Client: The target is the ribosomal processing cysteine protease Prp from Desulfitibacter.

Target sequence: MVIVKIIFKDKDNKEIVGFQIEGHAHFSQKGQDIVCSAVSVLAQTTIIGLGKYLCESSFNYSIKDGYLDCKLQNKLTSDENKAAQILLTTMYLGIQSIEESYASHVRILKEV

Starting minibinder: GSSISEELEESIAEIIKELSKSRRKALAAILREYVDKLSELAEEDEEAAEVLEKVVRRIESVIELLQ

Predicted complex (target, then binder):
Amino acid sequence: MVIVKIIFKDKDNKEIVGFQIEGHAHFSQKGQDIVCSAVSVLAQTTIIGLGKYLCESSFNYSIKDGYLDCKLQNKLTSDENKAAQILLTTMYLGIQSIEESYASHVRILKEV
Amino acid sequence: GSSISEELEESIAEIIKELSKSRRKALAAILREYVDKLSELAEEDEEAAEVLEKVVRRIESVIELLQ
């Protein structure tokens, strides 16, 4: 089971400010769980994209065995936040499509 | 669900309208990397390929908004 926590700015669920992913210890090298690998691809590509458009001080991330998190800082410029929302929302939509087909393997939790 | 997805889709559609052409192009290039990497995974597992193609089509719809 992969647990994906999406952190929203407010209860309106219109702005994502971070995410956490647990249970993907086998993603990078084994390729035996394609669902876990797809979630990891979406998350890591999103982090790479954030790094291309945001200053290093605008977000933080941690990648550990079986755990990945990413959080936007409070000081994003309007332009930075626009890019971040497109990348984070696209990641969310992709993971949601996976959850729809693999609900017993991927679960999305929403947090404020 | 679909209500959260609809709210997020509406939110990014409004954001995209405010982006310059150069910003749209740059973000589309990053989203194409999502597509490329997912397509590589789909080649590894025929059983999962249908789901990954669905994910890719969802991402491609965002790329179309960015054009």
């Amino acid at each position: 089971m992969v647990i994906v926590k999406i952190i929203f700015k407010d209860k309106d669920n219109k702005e994502i400010v971070g995410f956490q992913i647990e249970g993907h210890a086998h993603f990078s090298q084994k390729g035996q769980d394609i669902v876990c690998s797809a979630v990891s691809v979406l998350a890591q590509t999103t982090i790479i994209g954030l790094g291309k458009y945001l200053c290093e001080s605008s977000f933080n991330y941690s990648i550990k065995d079986g755990y990945l998190d990413c959080k936007l800082q409070n000081k994003l410029t309007s332009d930075e936040n626009k890019a971040a929302q497109i990348l984070l929302t696209t990641m969310y939509l992709g993971i949601q499509s996976i959850e729809e087909s693999y609900a017993s393997h991927v679960r999305i939790l929403k947090e404020v | 669900g679909s209500s959260i997805s609809e709210e997020l889709e509406e939110s990014i559609a409004e954001i995209i309208k405010e982006l310059s052409k150069s910003r749209r192009k740059a973000l589309a290039a990053i989203l194409r990397e999502y597509v490329d990497k997912l397509s590589e995974l789909a080649e590894e597992d025929e059983e999962a390929a249908e789901v990954l193609e669905k994910v890719v089509r969802r991402i491609e719809s965002v790329i179309e908004l960015l054009q």

Consultant: All the structures and binding outcomes we discuss are computed predictions, not measurements.

Client: What does R to W at position 58 of the binder do?

Consultant: It ranks far worse than the starting design, which remains our reference, the best design so far. The arginine in helix 3 lies against target L93 and hydrogen bonds to S97. Tryptophan yields no reliable placement of the binder, so I can only infer that this spot prefers a flexible, polar side chain to a bulky ring.

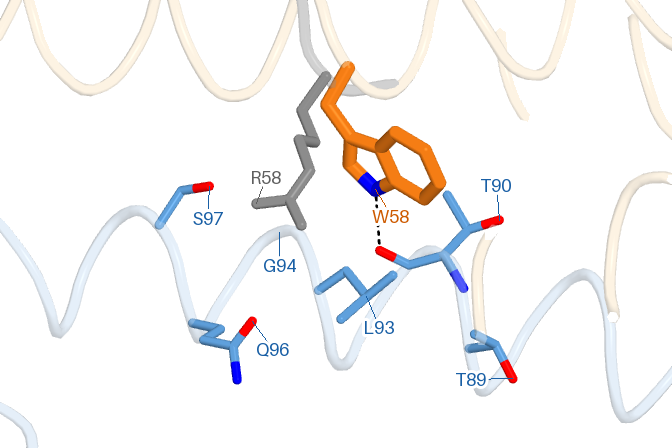
R to W at position 58 near target L93, Q96 and S97, with the old side chain gray, the new one orange and target residues blue. Dashes in these pictures mark polar contacts in a single prediction; a bond that most other predictions lack is treated as absent in the text.

Client: And S to A at position 5, in helix 1?

Consultant: The predicted effect is strongly positive, and this variant becomes the reference. Serine hydrogen bonds to target Q96, whereas alanine only grazes Y92, L93 and Q96. Those contacts don't explain the gain, though alanine's preference for helices may contribute.

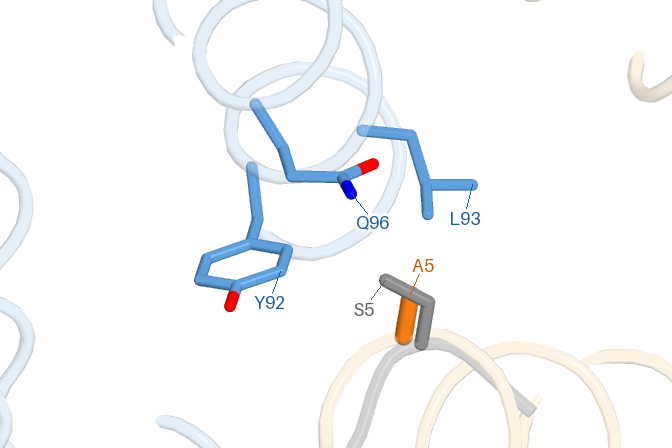
S to A at position 5, beside target Y92, L93 and Q96.

Client: With A5 carried forward, how does K to S at position 54 fare?

Consultant: It is inferior by the score. The helix 3 lysine just brushes target E100, while the serine rests against target Y53, with the binder docked differently. Because the pose changes, the loss is hard to assign to one contact.

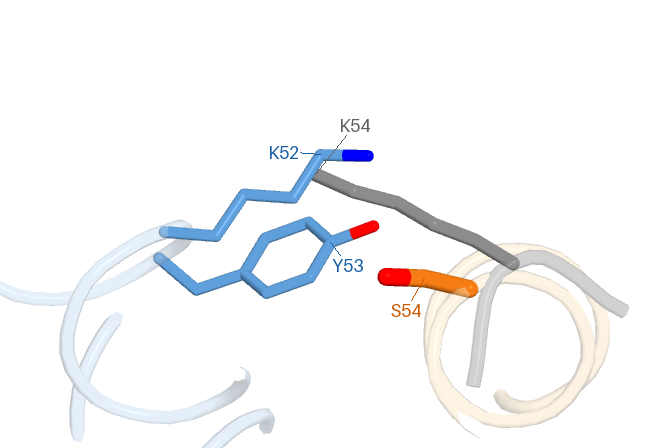
K to S at position 54 near target K52 and Y53, with the old binder laid onto the new pose.

Client: What about S to A at position 11 with K to L at position 54?

Consultant: That pair ranks far worse. Alanine lacks the hydroxyl that bonds binder S11 to the backbone of target K14, and leucine makes only glancing contact with target S97, S101 and Y102. Helix 2 also loses hydrogen bonds to target Y53 and L87. Either swap could be responsible.

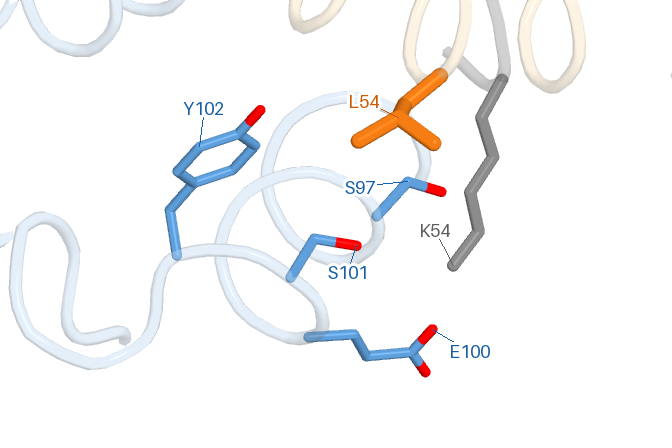
K to L at position 54, with target S97, E100, S101 and Y102.

Client: Suppose the only swap is L to V at position 8.

Consultant: The predicted effect is strongly negative. This helix 1 leucine nestles among target F8, K14, I16 and Y92, while valine meets T89, Y92 and L93. Binder I4 also loses target F8 and N13, and binder S11 loses its hydrogen bond. Leucine's reach and shape seem to hold this end of the helix in place.

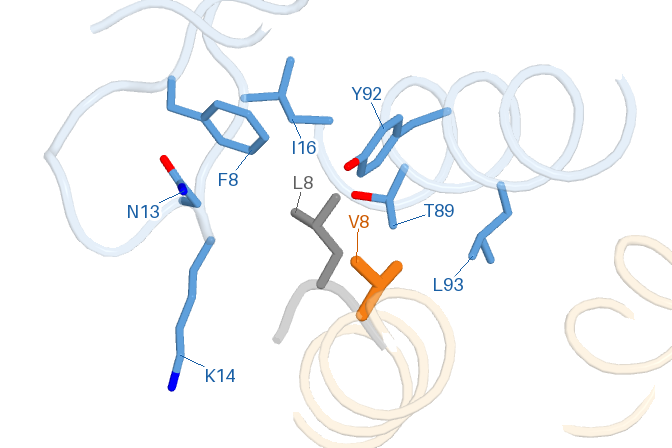
L to V at position 8, among target F8, K14, I16, T89, Y92 and L93.

Client: In helix 2, what comes of Y to V at position 34?

Consultant: By the score, it is far inferior. Tyrosine lies across target L42, T45, T46 and T90, and hydrogen bonds to T46 and the backbone of L87. Of these, valine keeps only T45. It is probably too short for the space, and its branching near the backbone suits helices poorly.

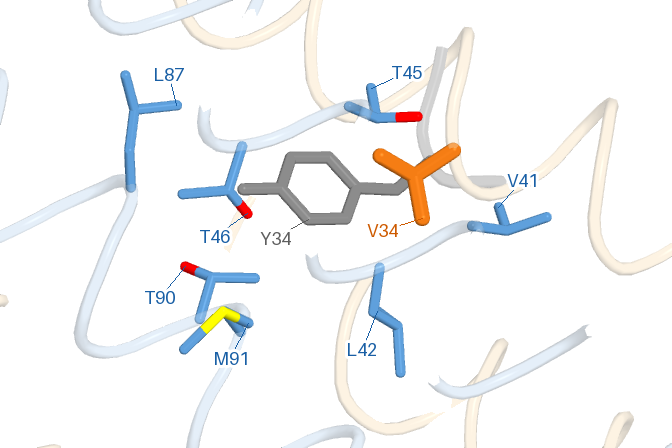
Y to V at position 34, with target L42, T45, T46, L87 and T90.

Client: How about L to A at position 8 plus I to V at position 16?

Consultant: This variant ranks far worse. Alanine gives up the leucine's site around target F8 and Y92 and only skims T89 and L93. Further along helix 1, valine retains little of isoleucine's contact with target I86. The swaps aren't separated here, but the result fits the earlier cost of shortening binder L8.

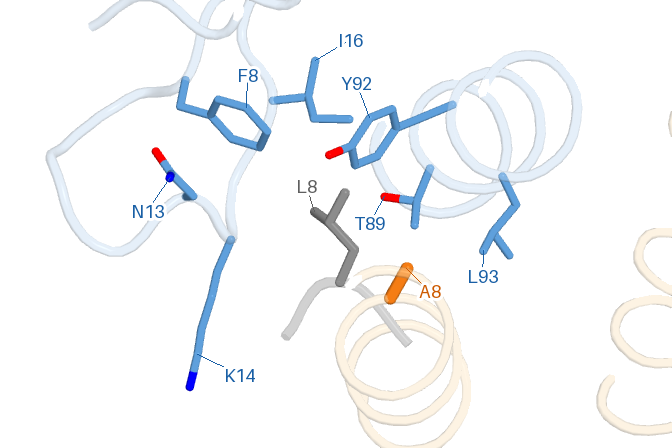
L to A at position 8, among target F8, I16, T89, Y92 and L93.

Client: And I to E at position 15 with L to V at position 27?

Consultant: Together they have a large negative predicted effect. Glutamate keeps isoleucine's contacts with target Q85 and I86 but loses K82, despite their opposite charges. In helix 2, valine touches target A83 and I86, giving up leucine's contacts with Y53 and L87 and its backbone hydrogen bond to Y53. Binder I4 loses packing too. Both swaps reduce hydrophobic bulk, a plausible shared cause.

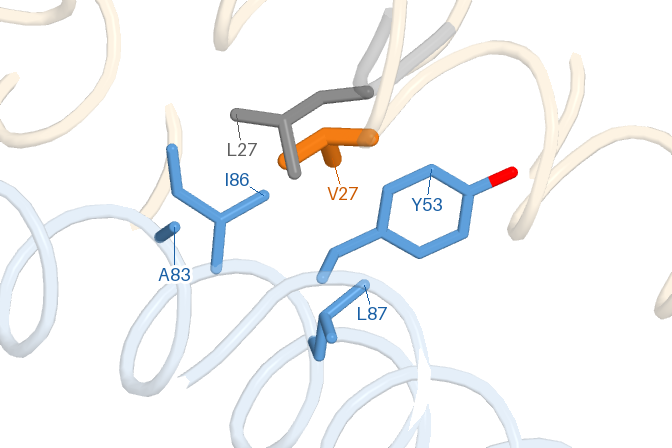
L to V at position 27, with target Y53, A83, I86 and L87.

Client: What happens with E to N at position 7 and A to V at position 26?

Consultant: The variant is far inferior by the score. Where glutamate hardly meets the target, asparagine hydrogen bonds to the backbone of target D12 and leans on K14. Valine still touches target Y53 but lacks alanine's backbone hydrogen bond to it, and binder I30 loses Y53 as well. The disturbance there may outweigh the new contacts in helix 1.

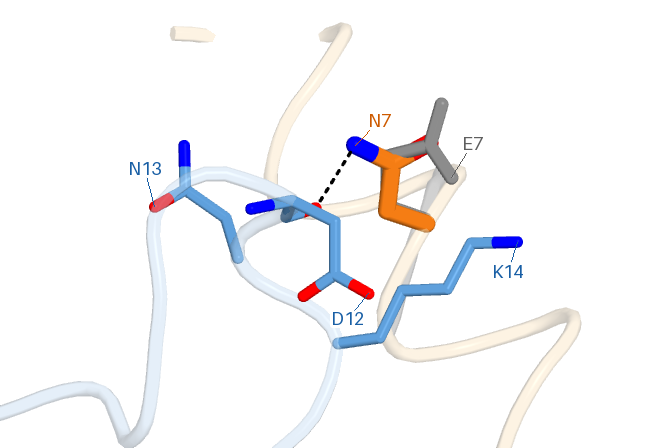
E to N at position 7, beside target D12, N13 and K14.

Client: Take E to S at position 9 with L to E at position 38.

Consultant: That ranks far worse than the reference. Serine keeps only a trace of glutamate's contact with target L93. In helix 2, leucine covers target A38 and V41, while its replacement meets A38 and L42. A charge against that nonpolar surface is likely costly, though its share of the loss is unknown.

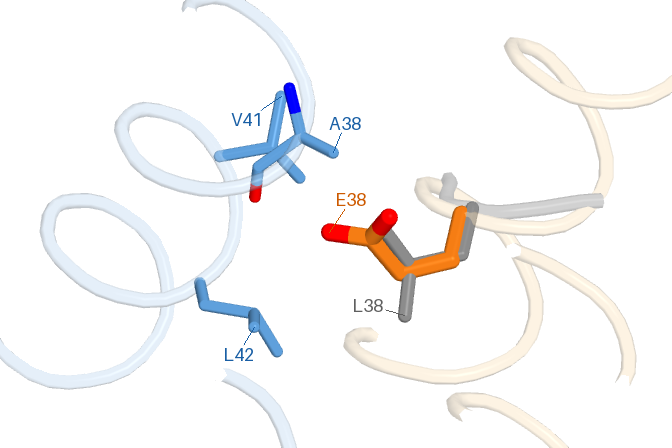
L to E at position 38, with target A38, V41 and L42.

Client: What about A to G at position 26 and Y to M at position 34?

Consultant: This pair is superior by the score and joins A5 in the new reference. Glycine loses the backbone hydrogen bond to target Y53 and scarcely reaches that residue. Methionine drops tyrosine's hydrogen bonds but stays against target T45 and T46, and binder L27 gains target I86. Since contacts are mostly lost, they don't readily explain the gain. Long, flexible methionine may fit where valine doesn't, but neither swap can be credited alone.

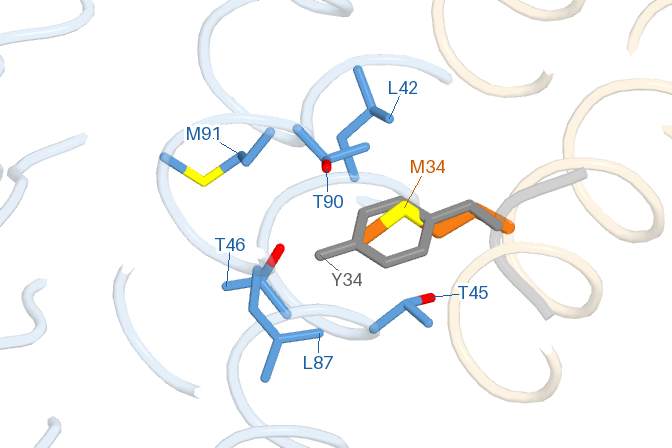
Y to M at position 34, with target L42, T45, T46, L87 and T90.

Client: From there, how do A to S at position 5 and L to M at position 66 compare?

Consultant: The ranking is essentially unchanged. Serine, like alanine, only grazes target Y92, L93 and Q96, and its earlier hydrogen bond doesn't return. In helix 3, methionine sits more fully on target I86 than leucine does. The swaps might offset each other, or alanine may matter less in this background. Neither swap is kept.

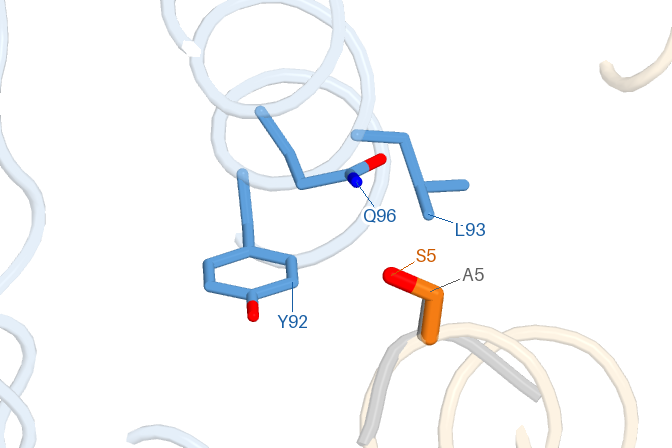
A to S at position 5, beside target Y92, L93 and Q96.

Client: And L to M at position 8 with E to D at position 18?

Consultant: The predicted effect is negative. Methionine keeps target F8, I16 and Y92 but trades K14 for T89, while binder I4 loses packing and binder S11 its hydrogen bond. Aspartate, shorter than glutamate, loses the salt bridge to target K82. Either end of helix 1 could account for the drop.

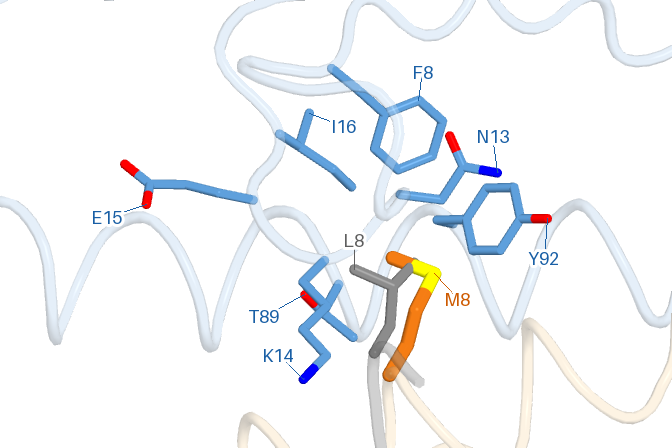
L to M at position 8, among target F8, K14, I16, T89 and Y92.

Client: What does L to R at position 8 do alone?

Consultant: It ranks worse. Arginine lies along target F8, Y92 and L93 and hydrogen bonds to the backbone of N13, but it loses leucine's contacts with target K14 and I16 and brings its positive charge near K110. Binder I4 also comes away from target F8, N13 and Y92. Repulsion and a poorer fit probably outweigh the added bond.

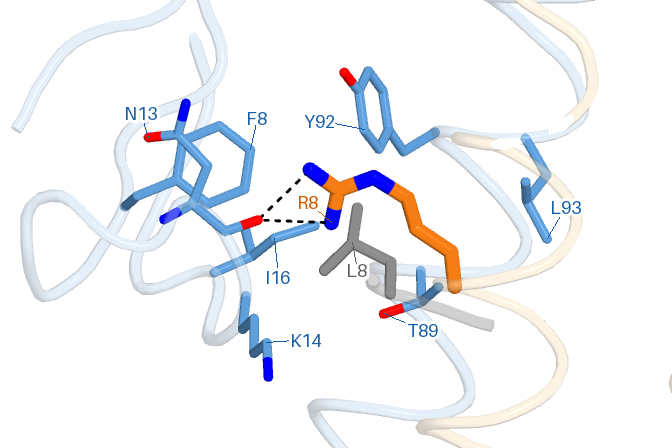
L to R at position 8, among target F8, N13, Y92 and L93.

Client: How does E to K at position 7 come out?

Consultant: About level by the score, so the reference stands. Glutamate rests on target K14 in this reference, whereas lysine only brushes D12, N13 and K14. Tolerance of a reversed charge suggests this contact contributes little.

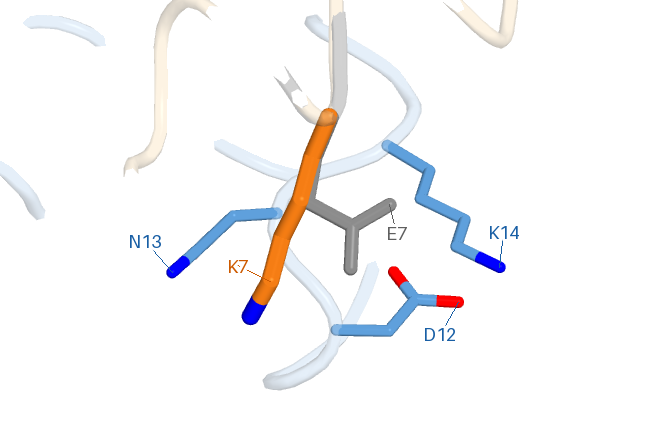
E to K at position 7, beside target D12, N13 and K14.

Client: And S to H at position 2?

Consultant: The predicted effect is neutral, and serine stays. Neither side chain makes lasting contact with the target from the start of helix 1, which probably explains why.

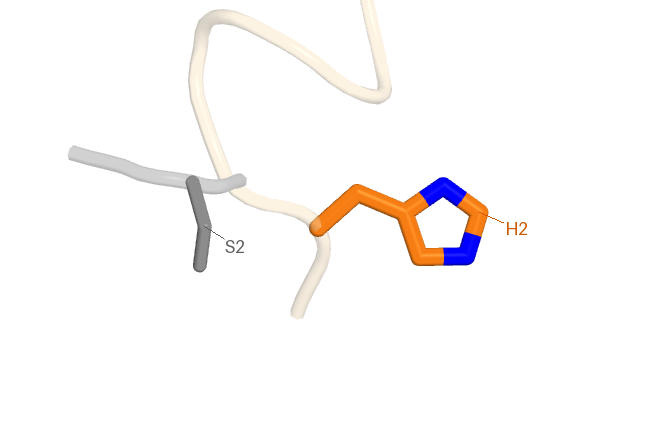
S to H at position 2, with the old binder laid onto the new pose and no target residue close enough to draw.

Client: Which design ranks best overall?

Consultant: The one carrying S to A at position 5, A to G at position 26 and Y to M at position 34. It ranks far better than the start, and its interface is predicted with confidence.

Its sequence: GSSIAEELEESIAEIIKELSKSRRKGLAAILREMVDKLSELAEEDEEAAEVLEKVVRRIESVIELLQ

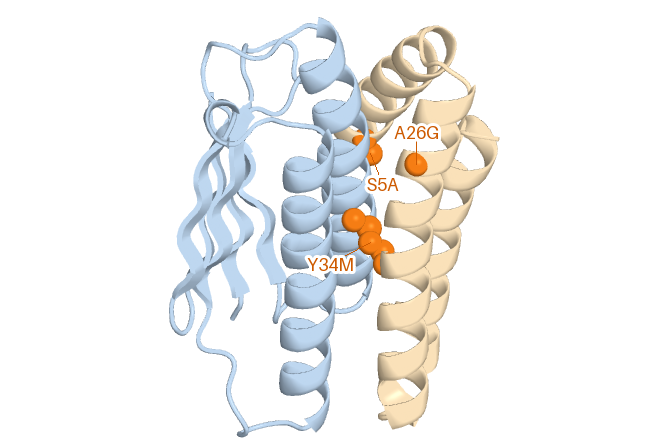
The whole final complex, with the target pale blue, the binder pale orange and side chains that differ from the start as orange spheres.

Client: So what does this target want from a binder?

Consultant: The predictions favor well-fitted hydrophobic side chains edged by polar contacts. The clearest case is binder L8, which sits with binder I4 against target F8 and Y92. Every variant replacing it ranks worse. Binder position 34 appears to need a long side chain over target T45 and T46, methionine or tyrosine rather than valine, and hydrogen bonds there seem dispensable. At binder position 58, arginine is much preferred to tryptophan. Alanine is favored at position 5, at least in the starting background.

Paired swaps suggest, less firmly, keeping binder I15, I16 and L27 around target I86, and binder L38 on target A38 and V41. They also support binder S11 for the backbone of target K14 and binder E18 for target K82. Binder position 26 seems best kept small beside target Y53, and position 54 as lysine near target E100, while positions 2 and 7 show some freedom. The predictions discourage shortening the hydrophobic anchors, putting charges against nonpolar patches, and placing a positive side chain near target K110.